Engineer: One residue stands out on this target: a loop glutamate, acidic, with arginines close by on both sides. The target is an HTH arsR-type domain-containing protein, and the binder is a nanobody. What are the sequences?

Target sequence: MKSAFYRDRDSAGTAAEKLKVFAQPQRLMILSCLLRGERTVAEIGEATEIAQPALSQQLGELRRANLVQTRKEAKQVWYQLADNEVAICVRTMESIFGGVGKIEDILMPAKPVVDRPRPSGVAGFARVLD

Starting nanobody: QVQLQESGGGLVQAGGSLRLSCAASGNTKNVFYMGWYRQAPGKERELVASINVLGDTNYADSVKGRFTISRDNAKNTVYLQMNSLKPEDTAVYYCAASRRYISGDGPLPLGNVSYWGQGTQVTVSS

Co-folded model of the target and the binder:
Amino acid sequence: MKSAFYRDRDSAGTAAEKLKVFAQPQRLMILSCLLRGERTVAEIGEATEIAQPALSQQLGELRRANLVQTRKEAKQVWYQLADNEVAICVRTMESIFGGVGKIEDILMPAKPVVDRPRPSGVAGFARVLD
Amino acid sequence: QVQLQESGGGLVQAGGSLRLSCAASGNTKNVFYMGWYRQAPGKERELVASINVLGDTNYADSVKGRFTISRDNAKNTVYLQMNSLKPEDTAVYYCAASRRYISGDGPLPLGNVSYWGQGTQVTVSS
Repeated sequence: MKSAFYRDRDSAGTAAEKLKVFAQPQRLMILSCLLRGERTVAEIGEATEIAQPALSQQLGELRRANLVQTRKEAKQVWYQLADNEVAICVRTMESIFGGVGKIEDILMPAKPVVDRPRPSGVAGFARVLD
Repeated sequence: QVQLQESGGGLVQAGGSLRLSCAASGNTKNVFYMGWYRQAPGKERELVASINVLGDTNYADSVKGRFTISRDNAKNTVYLQMNSLKPEDTAVYYCAASRRYISGDGPLPLGNVSYWGQGTQVTVSS
């Protein structure tokens, strides 16, 4: 059953537990790194400066929570964001809290542009911040 | 498995416009990039435009300002609006998609295309 959170405590509880996984600085740093594209464990460690064994522990937690996925190539393990929804979520958090990127690019999907100018600055979600 | 269905190709006079569509069906949850490649006779396939799941777009220099890629997330469909067409734009246009989030906000690389459409011919007469 699909309901808005205000009418569905179980759904909101599930979402809250997922959000708790995001609420850790090293995990946010890893997810931000992967927003720039897939990376090996070594590349993530270099970019984030998270040392072992903490890096592997955080990557394990992210994988168990289905926030990242892995593949093996050339005897290395590559990490990337798990799916489209996770990528949107990470970009949104980075934009809102980190001031990077434009929220409107996420919330106003591109339309076929044929003879009509788009209204500038109209973004449904981002205006809640005011 | 993802299937890509192109439409909208055809014959047009130079200076004219065409709009290509590519609908993706199947398991699209992990399709991070979609875009268009083209191949003219005797030439290698080249990127025309790509768009990622976050709306970041990339264009070949030869089409910047004339072509626009867009996405309808609800329909899992990408569009290529081609304006001010030139005879040099004549090619088979292929829809492409990738399950690998390799480039971040960069282009869809040829070597990482996971799925191809069958292609649609665009012919621009002088």

Analyst: That glutamate is target E38. In the starting complex, binder R100 in CDR3 forms a salt bridge with it, and the backbone of binder Y101 pairs with its backbone. CDR1 sits over target D83 and N84, while CDR2 reaches the helix carrying I88 and R91. Numbers run sequentially along each chain, not by an antibody scheme. Structures and binding outcomes alike are predictions from modelled complexes of target and binder; nothing here is measured.

Engineer: The starting design is the first reference, then. Trial 1 makes two CDR3 substitutions, R100->Q and Y101->F. Is the variant's binding stronger or weaker?

Analyst: Much weaker, by prediction, so the reference stays. R100 pairs with target E38, though it also sits near the like charge of target R71. The Y101 side chain hydrogen-bonds to the backbone of target L35 and lies against L35, G37 and L81. The model gives the variant no reliable placement, so its new contacts can't be read. A likely factor is lost polarity: glutamine has no charge for E38, and phenylalanine has no hydroxyl. The two effects can't be separated.

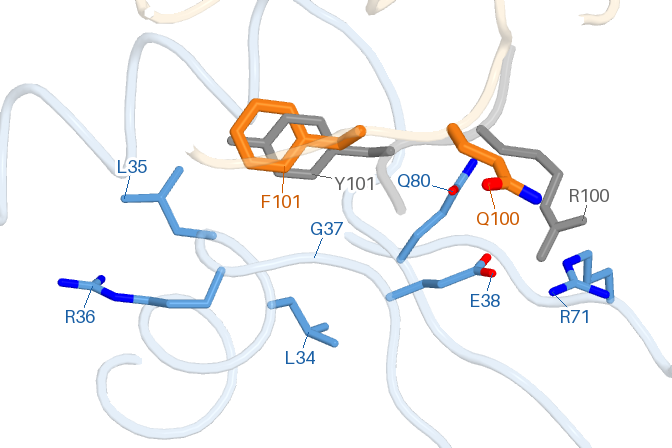
Trial 1, R100->Q and Y101->F: old side chains gray, new ones orange, and target residues including L35, E38 and R71 blue, with the variant laid onto the earlier pose. These views use one predicted model apiece and draw its polar contacts as dashes; the text goes by what most predictions agree on, which may be fewer bonds.

Engineer: Trial 2 moves to CDR2, with D56->N. Does that strengthen or weaken the complex?

Analyst: It is predicted to strengthen it, plainly, and D56->N carries forward into the reference. D56 forms a salt bridge with target R91; N56 holds no steady contact. L54 also loses I88, and I102 loses E38. Against those losses, the pose shifts and the backbone of binder G104 now pairs with that of target R36. That new pairing may compensate, but the contacts don't fully explain the gain.

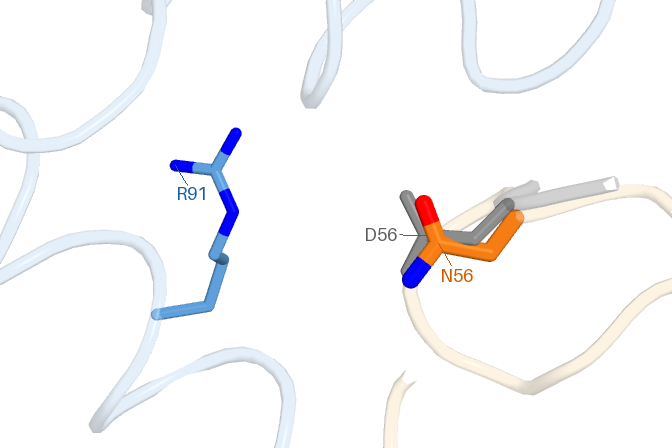
Trial 2, D56->N, shown beside target R91.

Engineer: Trial 3 is K29->R in CDR1, which keeps the positive charge. Is the variant a stronger or weaker binder than the reference?

Analyst: Far weaker, in the prediction; the reference is unchanged. K29 lies against target D83, forms salt bridges with D83 and E85, and makes backbone hydrogen bonds to N84. With arginine, the modelled pose is too uncertain to interpret. Since the charge is the same, the larger, differently shaped head group may be what fits poorly.

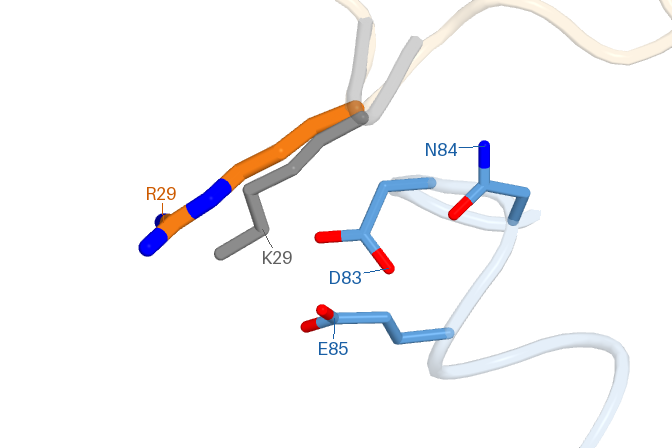
Trial 3, K29->R, near target D83, N84 and E85, with the variant laid onto the earlier pose.

Engineer: Trial 4 returns to the CDR3 pair, with R100->H and Y101->R. Stronger or weaker binding?

Analyst: Weaker again by a wide margin, as modelled, and the reference holds. R100 still pairs with target E38, and Y101 still rests on L35 and G37 while bonding to the L35 backbone. No trustworthy pose emerges for the variant. Histidine is a weaker positive partner for E38, and arginine puts charge where an aromatic ring met leucine. Either change could contribute.

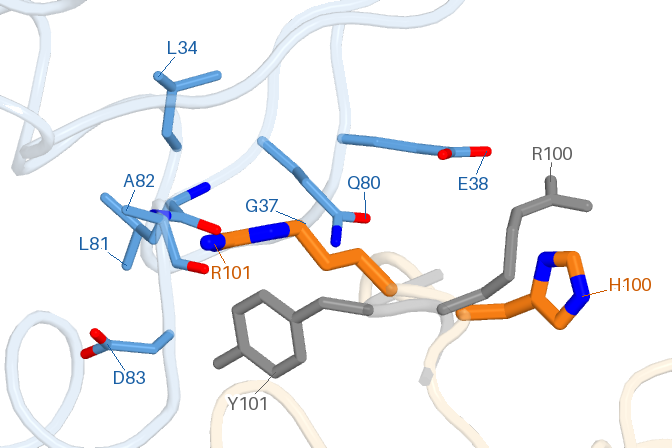
Trial 4, R100->H and Y101->R, with target G37, E38, Q80 and L81 among the residues drawn and the variant laid onto the earlier pose.

Engineer: Trial 5 adds a single hydroxyl in CDR1: F32->Y. Does it strengthen or weaken the complex?

Analyst: It weakens it severely, according to the prediction, so F32 stays. The phenylalanine ring lies against target D83 and N84. The tyrosine variant has no dependable pose. The ring itself is retained, so the added polar group is the likely problem, perhaps because this spot has no room for it.

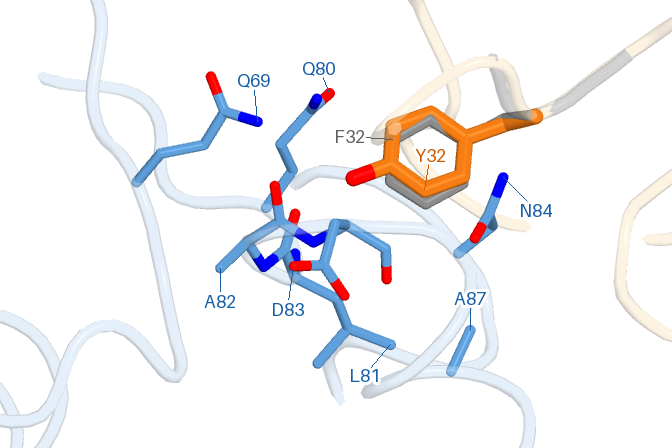
Trial 5, F32->Y, with target L81, D83, N84 and A87 among the residues drawn and the variant laid onto the earlier pose.

Engineer: Trial 6 is V53->Q in CDR2. Is this a stronger or weaker binder than the reference?

Analyst: Much weaker, the model predicts, and the reference keeps its valine. V53 nestles against target N84 and I88 on the helix. Glutamine leaves the complex without a confident arrangement. It is longer and polar, which probably suits the greasy side chain of I88 less well.

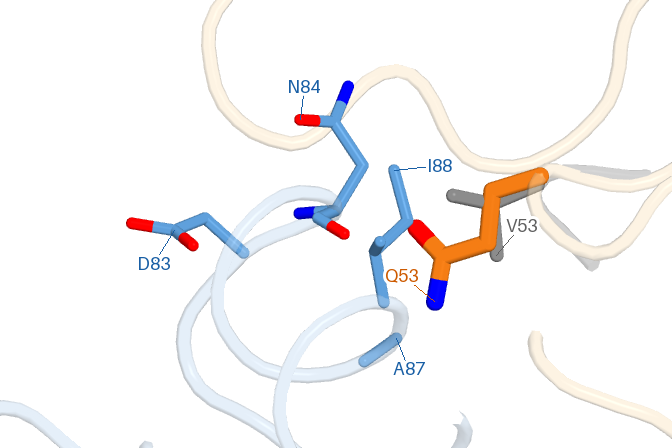
Trial 6, V53->Q, near target D83, N84, A87 and I88, with the variant laid onto the earlier pose.

Engineer: Trial 7 puts two serines into CDR3: R99->S and G104->S. Which way does predicted binding go?

Analyst: Stronger, plainly so, and both substitutions join the reference. Residue 99 bonds to target Q80 through its own backbone, and S99 keeps that bond without the arginine side chain. S104 keeps the backbone pairing with target R36 and adds side-chain contact there. That extra contact is a plausible source of the gain, though this trial doesn't separate the two serines.

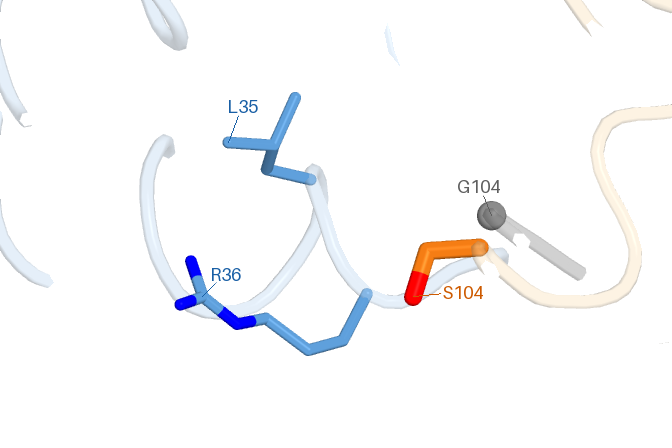
Trial 7, showing G104->S beside target L35 and R36.

Engineer: Trial 8 changes CDR1 twice, K29->H and F32->L. Does the pair strengthen or weaken the complex?

Analyst: It weakens it greatly, by prediction, and neither substitution is kept. In this reference K29 forms a salt bridge with target E85 and lies along D83, while F32 covers D83 and N84. The variant has no pose firm enough to read. Histidine carries less positive charge than lysine, and leucine lacks the aromatic ring; the trial can't say which matters more.

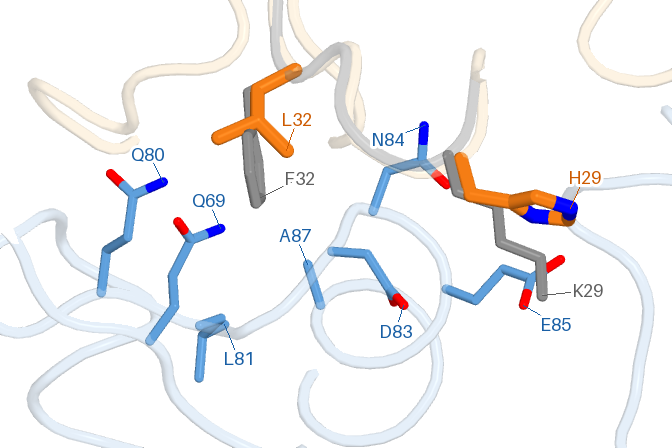
Trial 8, K29->H and F32->L, with target D83, N84 and E85 among the residues drawn and the variant laid onto the earlier pose.

Engineer: Trial 9 combines V31->L in CDR1 with I102->T and D105->S in CDR3. Stronger or weaker than the reference?

Analyst: Far weaker, as predicted, so the reference stands. L31 keeps the backbone bond to target N84, and residue 105 has no steady contact before or after. I102 only grazes the loop from R36 to R39, whereas T102 settles against E38. The pose shifts and V53 loses its contact with A87. That seems a small loss for so large a drop, so the contacts leave it largely unexplained.

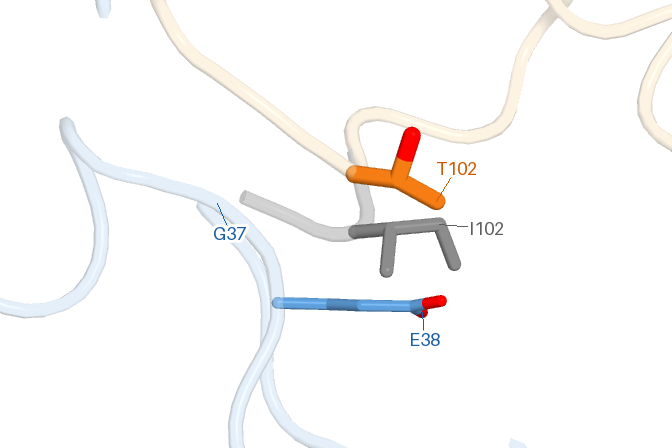
Trial 9, showing I102->T near target G37 and E38.

Engineer: Trial 10 keeps V31->L but pairs it with N52->T in CDR2. Is the variant's binding stronger or weaker?

Analyst: Weaker, plainly, in the prediction; nothing carries forward. L31 retains its backbone bond to target N84, and residue 52 has no steady contact either way. As the pose shifts, T28 loses its bond to N84 and K29 loses its salt bridge with E85. New contacts from L54 to I88, and from Y101 to Q80 and L81, don't appear to make up for that. The disturbed CDR1 may be the reason, but the pair can't be split.

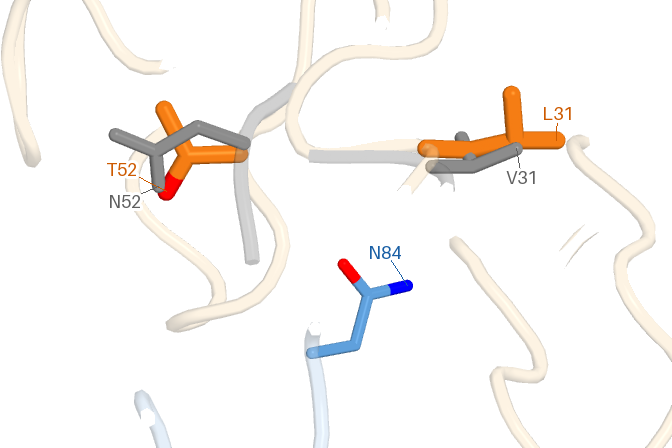
Trial 10, V31->L and N52->T, with target N84.

Engineer: Trial 11 tests I102->T alone. Does it strengthen or weaken the complex?

Analyst: Neither; the prediction is about equal, and the reference keeps isoleucine. T102 gains contact with target E38 where I102 only brushed the loop, yet that brings no clear benefit. This single substitution therefore seems unlikely to explain the large loss in trial 9 by itself, which points towards V31->L, D105->S or the combination.

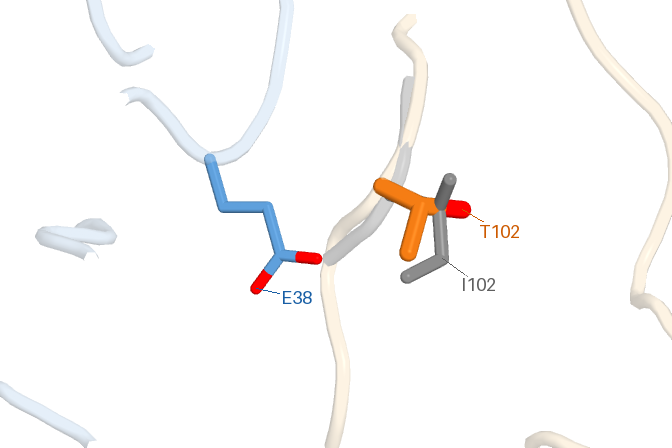
Trial 11, I102->T beside target E38.

Engineer: Trial 12 brings three CDR3 substitutions: Y101->W, S103->N and N112->S. Is the variant a stronger or weaker binder than the reference?

Analyst: Stronger, plainly, by prediction, and all three carry forward. W101 keeps the backbone pairing with target E38 and the backbone bond to Q80. Its side chain now bonds to the backbone of both L34 and L35 and rests on L35, G37 and Q80. Residue 103 only skims R36 and G37, and residue 112 has no steady contact. The larger aromatic surface of tryptophan is a reasonable explanation, though the three came together.

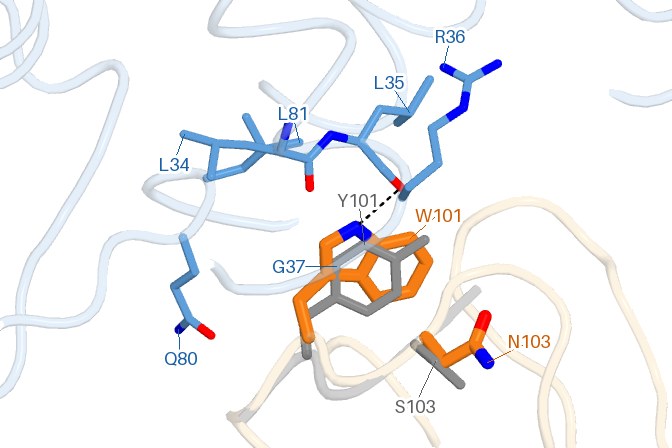
Trial 12, Y101->W and S103->N, with target L34, L35, G37 and Q80 among the residues drawn.

Engineer: Trial 13 pairs V31->L with D105->S, leaving I102 alone. Which is it, stronger or weaker?

Analyst: Weaker, plainly, as modelled, and the reference remains. The backbone bond from residue 31 to target N84 survives, and residue 105 again has no steady contact. But the pose shifts, K29 loses its salt bridge with E85, and F32 loses N84. Leucine's extra bulk may unsettle CDR1, although D105->S could share the blame.

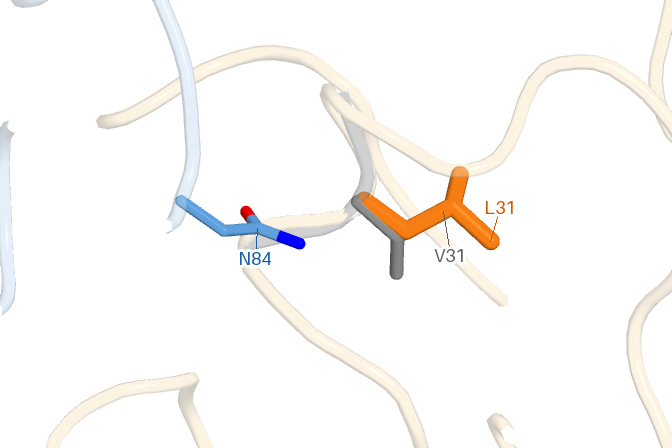
Trial 13, showing V31->L near target N84.

Engineer: Trial 14 is a single substitution, S104->G, restoring the original glycine. Does it strengthen or weaken the complex?

Analyst: It weakens it by a wide margin, in the prediction, so S104 stays. S104 pairs with the backbone of target R36 and rests against that residue; G104 loses both and has only fleeting contact there. The shifted pose gains a salt bridge from binder D105 to target R91 and contact between W101 and L81, but these don't rescue it. Losing the small side chain is the likely cause.

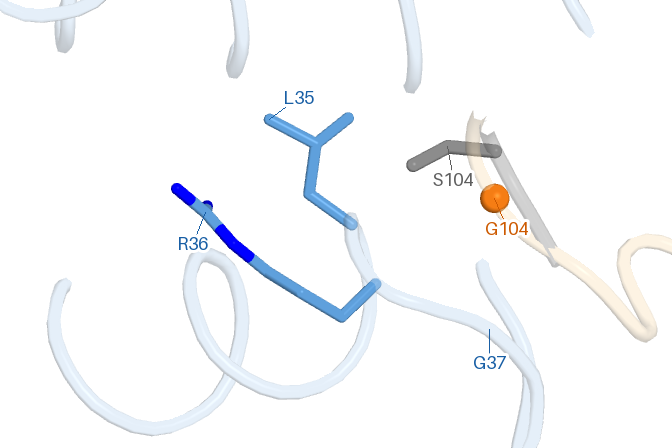
Trial 14, S104->G, near target L35, R36 and G37.

Engineer: Trial 15 combines W101->Y with P107->I, also in CDR3. Stronger or weaker than the reference?

Analyst: Weaker, plainly, by the model's estimate; neither substitution is adopted. Y101 keeps its side-chain bond to the backbone of target L35 but loses the one to L34. It trades contact with Q80 for contact with L81. Residue 107 has no steady contact in either version. The smaller ring is a plausible cause, but P107->I isn't ruled out.

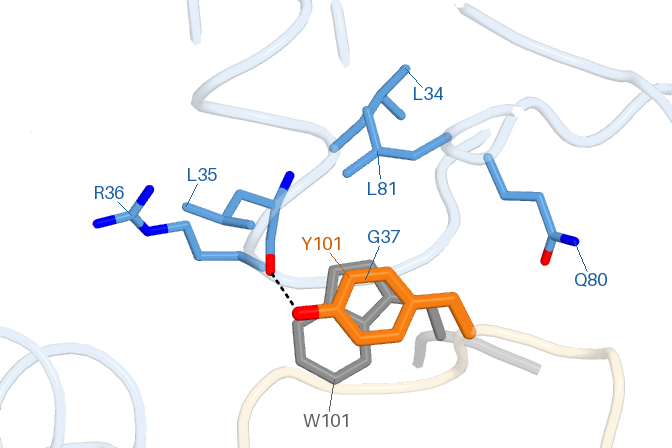
Trial 15, showing W101->Y with target L34, L35, Q80 and L81 among the residues drawn.

Engineer: Trial 16 joins V31->L, W101->Y and I102->T. Is binding stronger or weaker?

Analyst: Weaker, plainly, the prediction says, and the reference is untouched. Y101 again loses the bond to the L34 backbone and its contact with Q80. Here I102 rests on target E38, and T102 merely grazes that loop. F32 swaps N84 for L81, and L54 loses I88. Reduced contact across all three loops fits the result, without assigning it to one substitution.

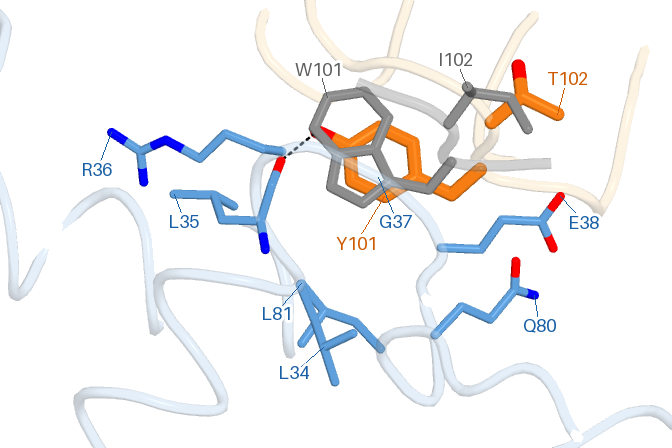
Trial 16, showing W101->Y and I102->T with target L34, L35, E38 and Q80 among the residues drawn.

Engineer: Trial 17 uses N30->S in CDR1, with S99->D and S104->A in CDR3. Does this strengthen or weaken the complex?

Analyst: Neither; it is predicted to be about on par, so the reference isn't replaced. D99 keeps the backbone bond to target Q80. A104 keeps both the backbone pairing and the side-chain contact with R36, which suggests that the serine hydroxyl isn't essential. S30 touches N84 only lightly, much as N30 did, and L54 loses I88.

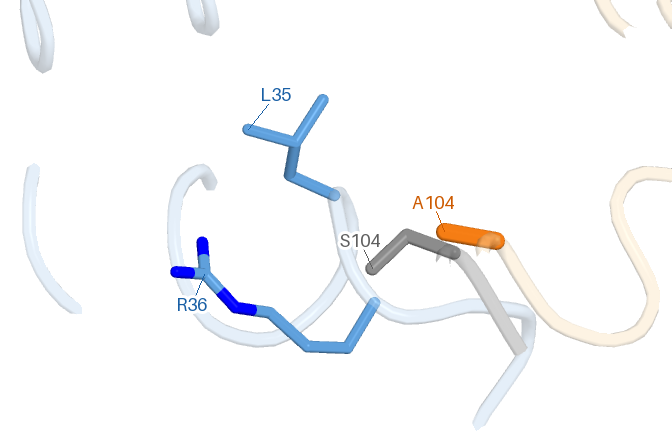
Trial 17, showing S104->A beside target L35 and R36.

Engineer: Trial 18 combines W101->Y, I102->T and D105->S. Is the variant a stronger or weaker binder than the reference?

Analyst: Weaker, plainly, by prediction, and the reference stays. Y101 gives up the L34 backbone bond and the Q80 contact, T102 loses its hold on target E38, and L54 loses I88. Residue 105 makes no steady contact either way. The smaller aromatic surface at 101 may contribute, but three substitutions came together.

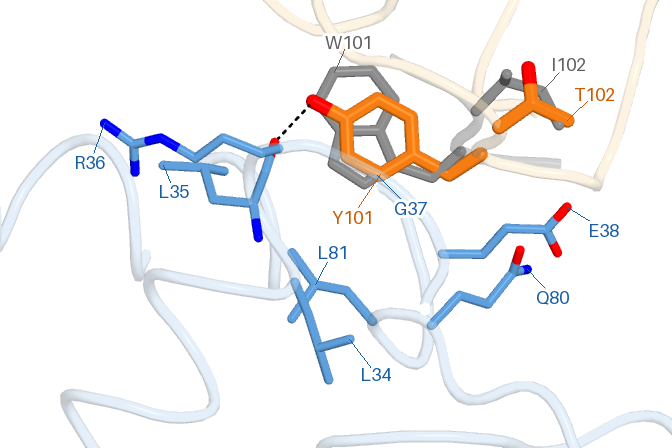
Trial 18, showing W101->Y and I102->T with target L34, L35, G37 and E38 among the residues drawn.

Engineer: Which design is the overall best?

Analyst: The reference set in trial 12. It differs from the start by D56->N, R99->S, Y101->W, S103->N, G104->S and N112->S. It is predicted to bind far better than the start, with moderate confidence in the modelled interface.

Final design: QVQLQESGGGLVQAGGSLRLSCAASGNTKNVFYMGWYRQAPGKERELVASINVLGNTNYADSVKGRFTISRDNAKNTVYLQMNSLKPEDTAVYYCAASSRWINSDGPLPLGSVSYWGQGTQVTVSS

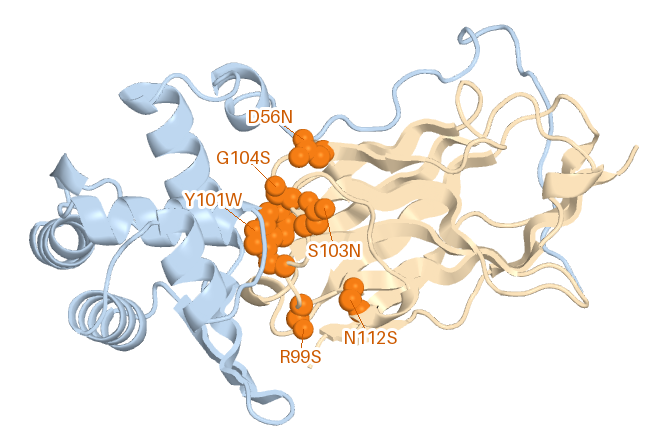
The whole final complex, with the target pale blue, the binder pale orange, and the side chains that differ from the start as orange spheres.

Engineer: What does this target want from a binder?

Analyst: The predictions favor three anchoring regions. In CDR1, keep lysine at 29 for the acidic D83 and E85, and phenylalanine at 32; even arginine and tyrosine, each tried alone, are predicted to cost a great deal. Valine at 31 looks safer than leucine, though leucine was never tested alone.

In CDR2, a small greasy residue at 53 suits N84 and I88, and polar glutamine does not. An acid at 56 isn't needed to meet R91.

In CDR3, arginine at 100 faces E38, and its replacements fared badly, though always alongside changes at 101. A large aromatic side chain that can also hydrogen-bond fits 101, with tryptophan favored over tyrosine, but only in combined trials. At 104, a small side chain beside R36 helps: serine does well, alanine looks tolerable, and glycine is costly in the final context. Position 99 works through its backbone, so its side chain seems flexible. At 102, isoleucine and threonine are about equal when tested alone.

Above all, avoid judging a substitution by charge or contact count alone: losing the salt bridge to R91 accompanied a predicted gain, and regaining one from another position didn't prevent a large predicted loss.